The target, an SCP2 domain-containing protein from Paramecium (possibly a single domain of it): MHSDPIFVFMASKGLSDKLRKKVKGKICFKVIRGSEHKLWLIDIDSKKVIPDTSKDADTIFNIQDDDMVCFSKGQTNLRTLFMRKKLVIEGDFANAIRFTSDLLPKMPLL

The starting binder, a 114-residue nanobody: QVQLVETGGGLVQPGGSLRLSCTASGFPFSRNLMTWYRQAPGKQRELVAVIFTGDGTTNYTDSVRGRFTISRDNTKNMVYLQMNSLKPEDTAVYYCNVHGSDSWGQGTQVTVSS

Here is the predicted structure of the unmutated complex.
């Protein structure tokens, strides 16, 4: 997935204090590209990013790979993607409001 | 425009080593997330390693952890992938990129065969 670097980097860098203050519980990103998907579980309490599981996720964001990359760059947000029917949410919807793009590692725009 | 040129691939026996190089231009190199991907025939391109050029933070996929080392040289706008203990499963075309770019180089072929 073209979005995989975001999650792999978060796993090494650790979760930001801002993310841990604004979001609680377990957030899974189910990133979709064609007929394939990749799961990334962000476990706020344990401060871990875990691949290939949605175990005990409070929210699962079903998002296209290209939209995840755009989100990570601050070019869109989860609320906008949801309103445009490009994001499907399982579980606690309020996490789509709390999880803003500034909580992810920031990358320069190309 | 983003331009990426990969070099250093070749044919090597199992257990061997190769060092890949990536020359990057057309973007601010020193504050970006640089990546190595690989693509085996009939498979999707998969992430191998990342490096943040700003502070040198790295990470790897589990299949290469402990065998591959990603590094950078910000003065030359280059990223490297040192590949040790190579296995037949590492056979692929290797690509470097900068996160968020749709521009890809030609890649460099790595073949691990006895």
């Amino acid at each position: 997935m073209h979005s995989d670097p975001i999650f792999v980097f978060m796993a090494s860098k650790g979760l930001s204090d801002k993310l841990r203050k604004k979001v609680k519980g377990k957030i899974c990103f189910k990133v979709i590209r064609g007929s394939e998907h990749k799961l990334w579980l962000i476990d706020i309490d344990s401060k871990k990013v875990i691949p290939d599981t949605s175990k005990d996720a409070d929210t699962i964001f079903n998002i296209q790979d290209d939209d995840m990359v755009c989100f990570s760059k601050g070019q869109t947000n989860l609320r906008t993607l949801f309103m445009r029917k490009k994001l499907v949410i399982e579980g606690d919807f309020a996490n789509a409001i709390r999880f803003t793009s500034d909580l992810l590692p920031k990358m320069p725009l190309l | 425009q983003v331009q990426l040129v990969e070099t250093g691939g070749g044919l090597v026996q199992p257990g061997g080593s190769l060092r890949l190089s990536c020359t990057a231009s057309g973007f601010p190199f020193s504050r970006n997330l640089m990546t190595w991907y690989r693509q085996a025939p009939g498979k999707q391109r998969e992430l191998v390693a990342v490096i943040f050029t700003g502070d040198g933070t790295t990470n790897y996929t589990d299949s290469v952890r402990g065998r591959f080392t990603i590094s950078r040289d910000n003065t030359k706008n280059m990223v490297y992938l040192q590949m040790n203990s190579l296995k037949p499963e590492d056979t692929a075309v290797y690509y470097c990129n900068v996160h968020g770019s749709d521009s890809w180089g030609q890649g460099t072929q790595v073949t691990v065969s006895s």

The site centred on a target helix carrying Pro5, Ile6, Val8, Phe9, Ser12 and Lys13, with nearby Val69 and a loop running from Met107 to Leu110. The nanobody met it with all three CDRs and part of its framework. Numbering is sequential along each chain rather than by an antibody scheme. Every structure and binding effect described here was computed, not measured.

## Design 1: Asp102→Ser

The binder's Asp102, in CDR3, had no lasting contact with the target. Asp102→Ser rendered the nanobody more potent in predicted binding and was carried forward. Serine made no lasting contact either, while the binder's His99 gained the target's Pro5 and its Arg31 left the target's Pro108. Shedding a charge may have helped, but the contacts offered no clear explanation.

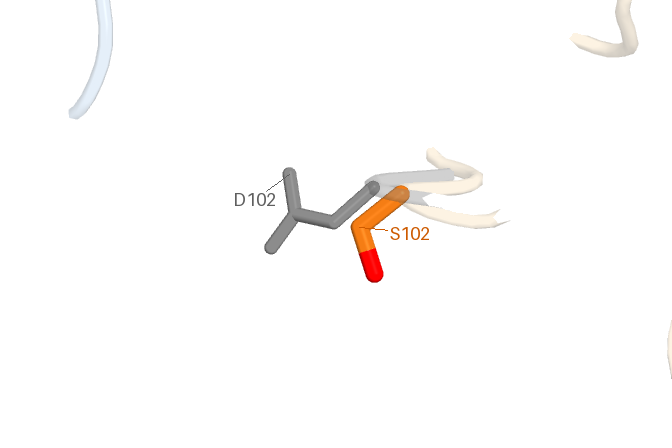
Asp102→Ser, with the old side chain gray and the new one orange; target residues, blue in these close-ups, are too distant to appear here. In every panel, a dashed line is a polar contact in that particular model; only those that persist from model to model count as bonds in the text.

## Design 2: Val98→Ile

Val98, in CDR3, rested against the target's Leu110. Engineered into the running best, Val98→Ile greatly loosened predicted binding. The complex could no longer be modelled reliably. Isoleucine adds only one carbon, which suggests that this position had little room to spare.

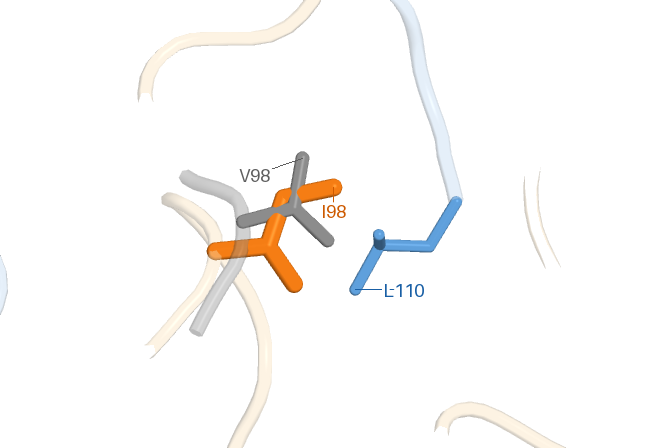
Val98→Ile beside the target's Leu110.

## Design 3: Leu33→Phe/Asp55→Gln

Leu33, in CDR1, lay against the target's Pro5, Phe9 and Met107, while Asp55, in CDR2, formed a salt bridge with the target's Lys13. As I read the prediction, Leu33→Phe/Asp55→Gln was a large loss for binding. No dependable arrangement of the two proteins emerged. The ring may have crowded the interface, and neutral glutamine cannot form a salt bridge, but the two effects could not be separated.

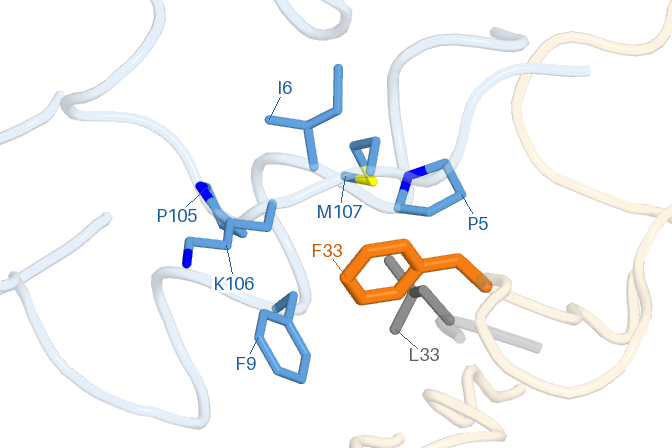
Leu33→Phe among target residues including Pro5, Ile6, Phe9 and Met107.

## Design 4: Asn59→Glu

Asn59, in CDR2, touched the target's Val8 and Ser12 and hydrogen-bonded to the Val8 backbone. For Asn59→Glu, the direction of predicted binding was steeply downward. The nanobody's placement became uncertain. A longer, charged side chain probably fitted poorly so close to the helix, and glutamate cannot donate a hydrogen bond to a backbone carbonyl.

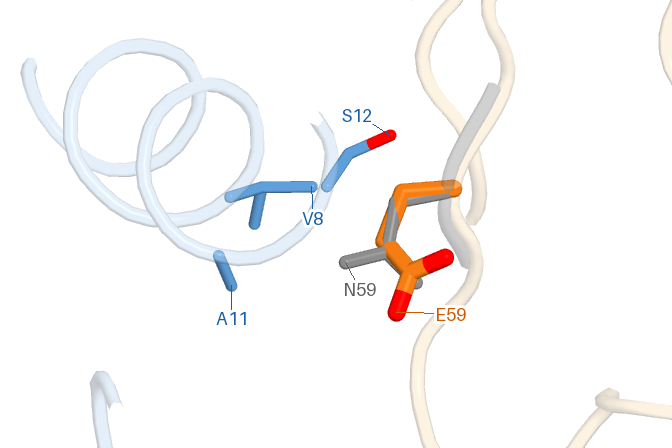
Asn59→Glu next to the target's Val8, Ala11 and Ser12.

## Design 5: Asn59→Gly

The running best still had Asn59, with its hydrogen bond and its contacts to the target's Val8 and Ser12. After Asn59→Gly, the binder was predicted to hold the target more tightly, and this became the running best. Glycine only grazed those residues, and the binder's Phe52 lost touch with the target's Met107. Removing the side chain may have let the helix settle more comfortably against CDR2, outweighing the lost hydrogen bond.

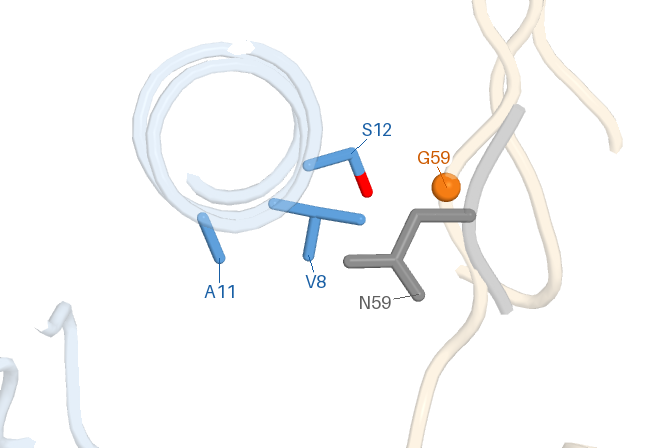
Asn59→Gly next to the target's Val8, Ala11 and Ser12.

## Design 6: Gly59→Ser

Gly59 lay just within reach of the target's Val8 and Ser12. Gly59→Ser rendered the binder less potent in predicted binding. Serine pressed against Val8, and the binder's Phe27, Arg31 and Phe52 picked up contacts along the target's Met107–Leu110 loop. However, its Val50 lost the target's Phe9 and its His99 lost Pro5. Even a small side chain seemed enough to shift the nanobody on the helix.

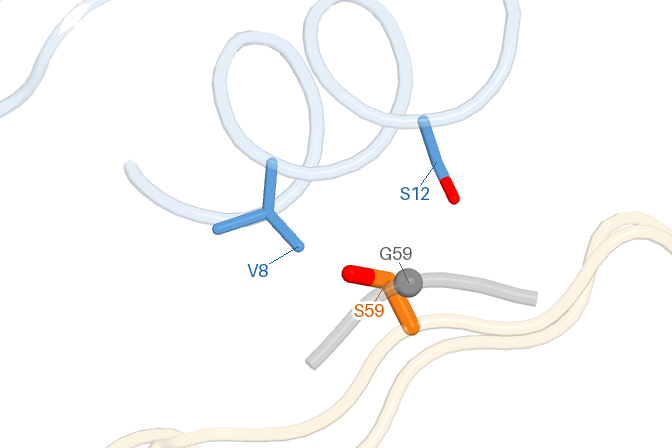
Gly59→Ser beside the target's Val8 and Ser12.

## Design 7: His99→Phe

His99, in CDR3, sat against the target's Pro5, Ile6, Val69 and Met107. Introduced into the running best, His99→Phe tightened predicted binding and was kept. Phenylalanine touched the same residues, and the binder's framework Tyr37 gained a hydrogen bond to the backbone of the target's Met1. This patch is hydrophobic, so it probably suited a nonpolar ring better than histidine, whose nitrogens are costly to bury without partners.

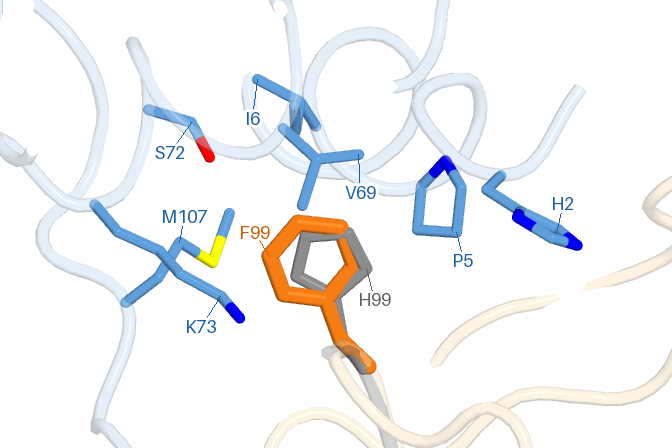
His99→Phe among target residues including Pro5, Ile6, Val69 and Met107.

## Design 8: Val50→Leu/Phe52→Leu

In CDR2, Val50 contacted the target's Pro5, Val8 and Phe9, and Phe52 also leaned on Phe9. I read Val50→Leu/Phe52→Leu as a predicted loss for binding. Both leucines kept those contacts, and Leu52 also reached the target's Pro108. Yet the binder's Leu33 left Pro5, and the salt bridge from its Asp55 to the target's Lys13 disappeared. Altered shape or the missing aromatic ring may have disturbed CDR2, though neither mutation could be singled out.

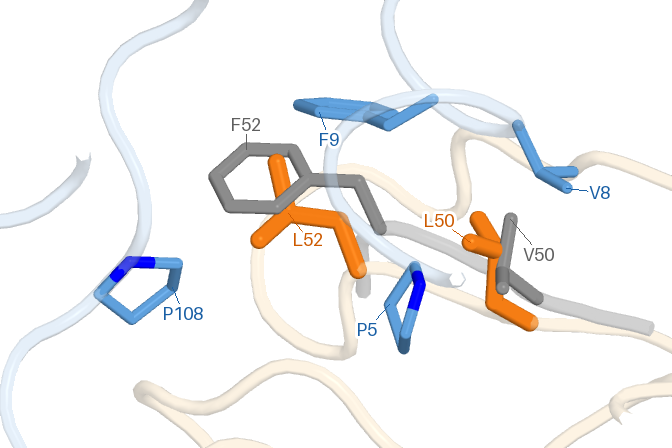
Val50→Leu/Phe52→Leu with the target's Pro5, Val8, Phe9 and Pro108.

## Design 9: Gly59→Ser

Gly59, still only skimming the target's Val8 and Ser12, was mutated again, now in a binder carrying Phe99. With Gly59→Ser, predicted binding went sharply down. Serine touched Val8 and hydrogen-bonded to its backbone, and the binder's Gln44 bonded to the target's Glu36, but Val50 lost both Val8 and Phe9 on the helix. The new hydrogen bonds apparently did not repay the hydrophobic contact given up.

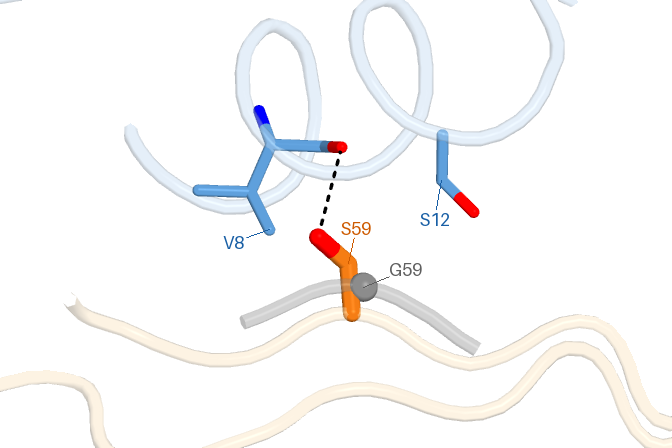
Gly59→Ser in the Phe99 binder, beside the target's Val8 and Ser12.

## Design 10: Thr57→Ser

Thr57, in CDR2, lay against the target's Phe9. After Thr57→Ser, the binder's modelled grip was looser than that of the running best. Serine still reached Phe9, but the binder's Val50 lost the target's Val8. Threonine's extra methyl group probably added nonpolar surface or steadied this part of CDR2.

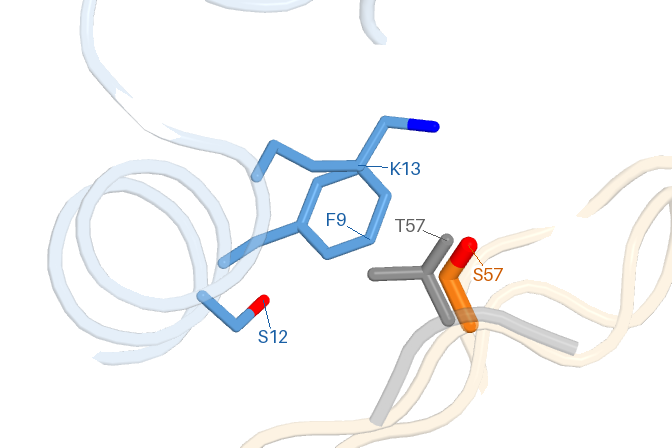
Thr57→Ser near the target's Phe9, Ser12 and Lys13.

## Design 11: Phe52→Val

The ring of the binder's Phe52 met the target's Phe9. Phe52→Val left the nanobody far less potent in predicted binding. No trustworthy model of the complex resulted. Valine was probably too short to stand in for the ring, consistent with the decline in the earlier design containing Leu52.

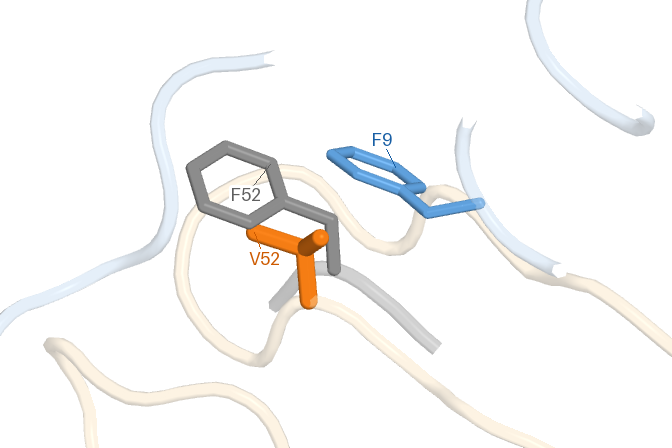
Phe52→Val beside the target's Phe9.

## Design 12: Gly100→Met

Gly100, in CDR3, only brushed the target's Lys73 and Leu110. Built into the running best, Gly100→Met loosened predicted binding severely. Methionine found no stable partner. The binder's Phe52 gained the target's Pro108, but its Phe99 lost Val69 and its Tyr37 lost Pro5. Glycine may have allowed a backbone shape or close approach that kept Phe99 seated.

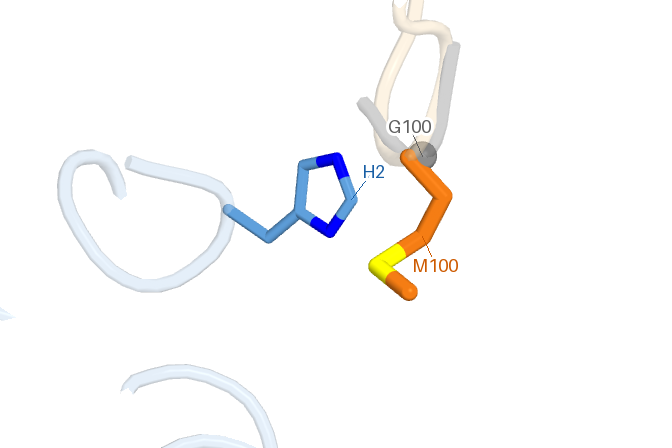
Gly100→Met near the target's His2, with the old binder superimposed on the new pose.

## Design 13: Gly54→Arg

Gly54, in CDR2, made no persistent contact with the target. To my eye, Gly54→Arg was a non-event for predicted binding, and the running best stayed as it was. Arginine did not engage the target either, although the binder's Leu33 lost the target's Met107. The position probably faced solvent, where a long, charged side chain is easily accommodated.

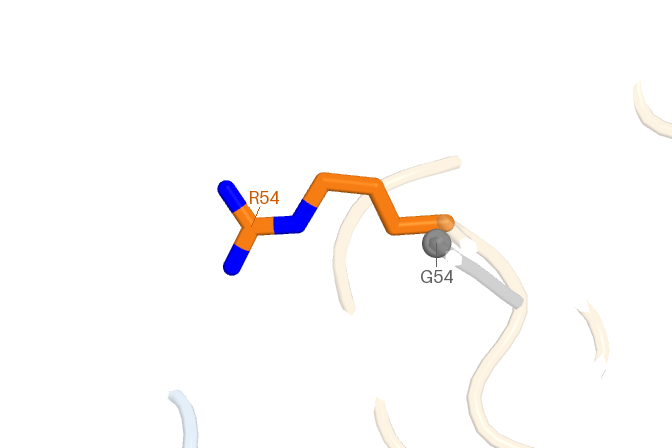
Gly54→Arg, with no target residue near enough to be drawn.

## Design 14: Asn32→Tyr

Asn32, in CDR1, had marginal contact with the target's Pro108 and Leu110. For Asn32→Tyr, the computed trend in binding was strongly downward. Tyrosine spread across the target's Pro108, Leu109 and Leu110, the binder's Phe99 also reached Leu109, and its Gln44 bonded to the backbone of the target's Arg33. Meanwhile the binder's Leu33 lost Pro5 and Phe9, and its Thr35 lost Pro5. The bulky ring seemed to gain the loop by lifting CDR1 off the helix.

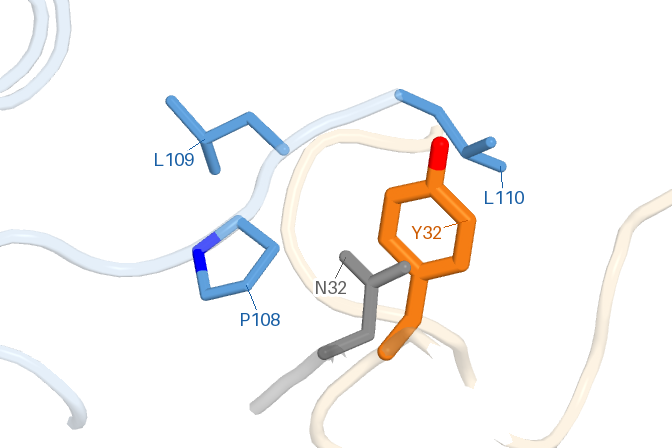
Asn32→Tyr against the target's Pro108, Leu109 and Leu110.

## Design 15: Thr58→Pro

The backbone of Thr58, in CDR2, hydrogen-bonded to the target's Ser12. After Thr58→Pro, the binder was expected to hold the target more loosely than the running best did. The bond vanished, leaving only a glancing contact. The binder's Leu33 and Thr53 reached the target's Pro108, while Leu33 left Pro5 and Phe9 and the framework's Tyr37 left Pro5. Proline lacks an amide hydrogen and constrains the backbone, either of which could have broken this link.

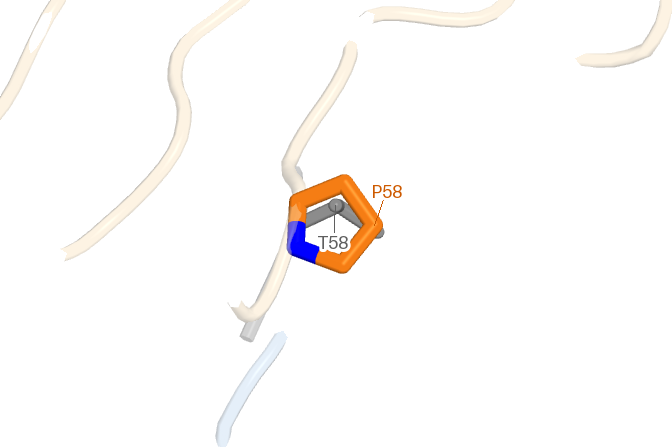
Thr58→Pro, with no target residue close enough to appear.

## Design 16: Gly100→Tyr/Ser101→Val

In CDR3, Gly100 grazed the target's Lys73 and Leu110, and Ser101 grazed Leu110. Gly100→Tyr/Ser101→Val made the binder much less potent in predicted binding. Tyrosine lay against the target's Leu109 and Leu110 and hydrogen-bonded to the Leu110 backbone, valine stayed peripheral, and the binder's Phe52 gained Pro108. These added contacts did not explain the decline. Losing glycine was a plausible cause, given the Met100 result, but Val101 may have contributed.

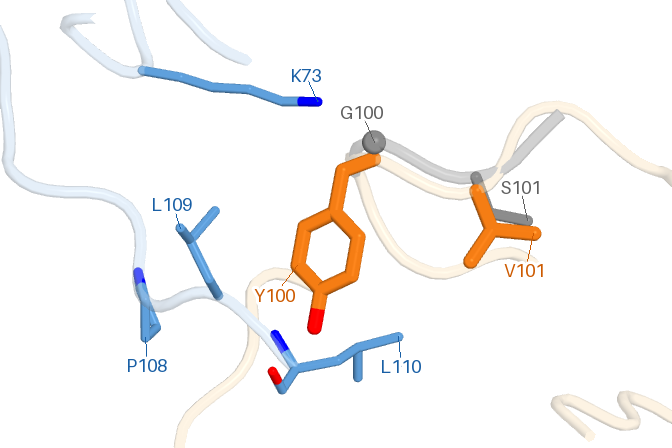
Gly100→Tyr/Ser101→Val with the target's Lys73, Pro108, Leu109 and Leu110.

## Design 17: Asn32→Val/Phe99→Val

The binder's Asn32 skimmed the target's Pro108 and Leu110, while its Phe99 covered Pro5, Ile6, Val69 and Met107. Engineered into the running best, Asn32→Val/Phe99→Val greatly weakened predicted binding. Val32 scarcely reached Pro108. Val99 kept Pro5 and found Leu109 but lost the rest of the patch, and the binder's Gln44 bonded to the target's Glu36. Valine was probably too small to replace the ring, although the mutation at 32 could share responsibility.

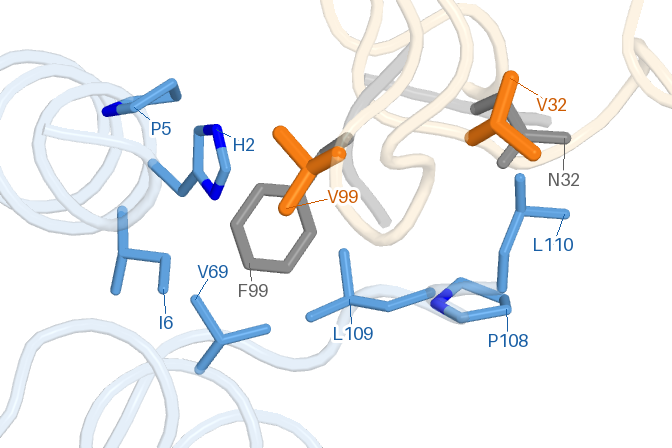
Asn32→Val/Phe99→Val among target residues including Pro5, Ile6, Val69, Pro108 and Leu109.

## Design 18: Val50→Ile/Gly54→Arg

The binder's Val50 rested on the target's Pro5, Val8 and Phe9, while its Gly54 had no regular partner. The way I see it, Val50→Ile/Gly54→Arg was a predicted gain for binding, and both mutations were kept. Isoleucine retained valine's partners, and arginine stayed clear of the target. The binder's Leu33 and Phe52 gained the target's Pro108, while Leu33 lost Pro5 and Met107 and the framework's Tyr37 lost Pro5. Since Gly54→Arg alone had been neutral, Ile50 was the likelier cause. It may have filled the space against the helix better while keeping valine's β-branched shape, which leucine lacks.

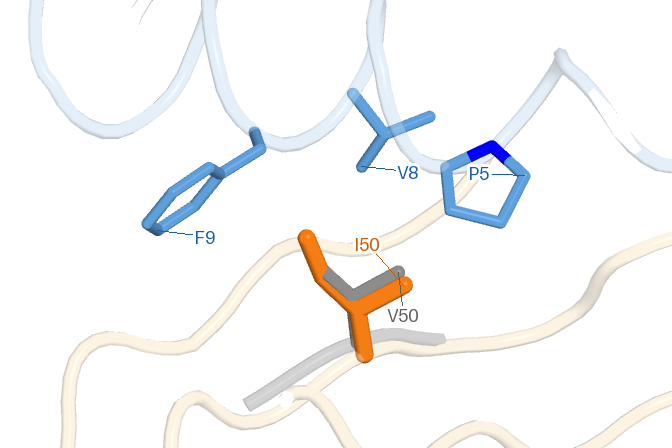
Val50→Ile against the target's Pro5, Val8 and Phe9.

## The resulting nanobody

Design 18 was the best overall: QVQLVETGGGLVQPGGSLRLSCTASGFPFSRNLMTWYRQAPGKQRELVAIIFTRDGTTGYTDSVRGRFTISRDNTKNMVYLQMNSLKPEDTAVYYCNVFGSSSWGQGTQVTVSS

It carried Val50→Ile/Gly54→Arg/Asn59→Gly/His99→Phe/Asp102→Ser. Its predicted binding was far better than that of the starting nanobody, and its interface was modelled with confidence.

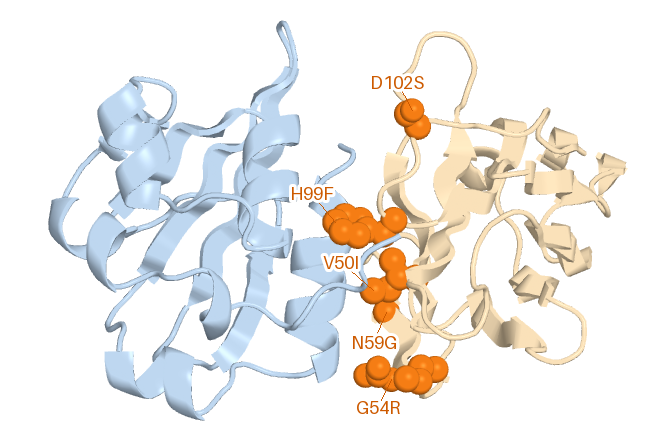
The whole final complex, with the target pale blue, the binder pale orange and the side chains that differ from the start as orange spheres.

## What this target wants

The predictions favored close hydrophobic packing around the target's helix from Pro5 to Phe9. On the binder, that meant phenylalanine at 99 over the target's Pro5, Ile6, Val69 and Met107, isoleucine at 50 against Pro5, Val8 and Phe9, and an aromatic ring at 52 against Phe9. The binder's Leu33, Thr35, Leu47 and Thr57 completed this surface, while its Phe27 and Val98 met the target's Leu110. The best design also kept polar links from its Asp55 to the target's Lys13 and from its Thr58 backbone to the target's Ser12.

Glycine was favored at binder positions 59 and 100, and serine over aspartate at 102, while 54 tolerated arginine. The predictions argued against extra bulk at 32 or 98, smaller side chains at 52, 57 and probably 99, and proline at 58. Added hydrogen bonds or contacts with the target's Met107–Leu110 loop were no guarantee of stronger predicted binding, and often came at the expense of contact with the helix.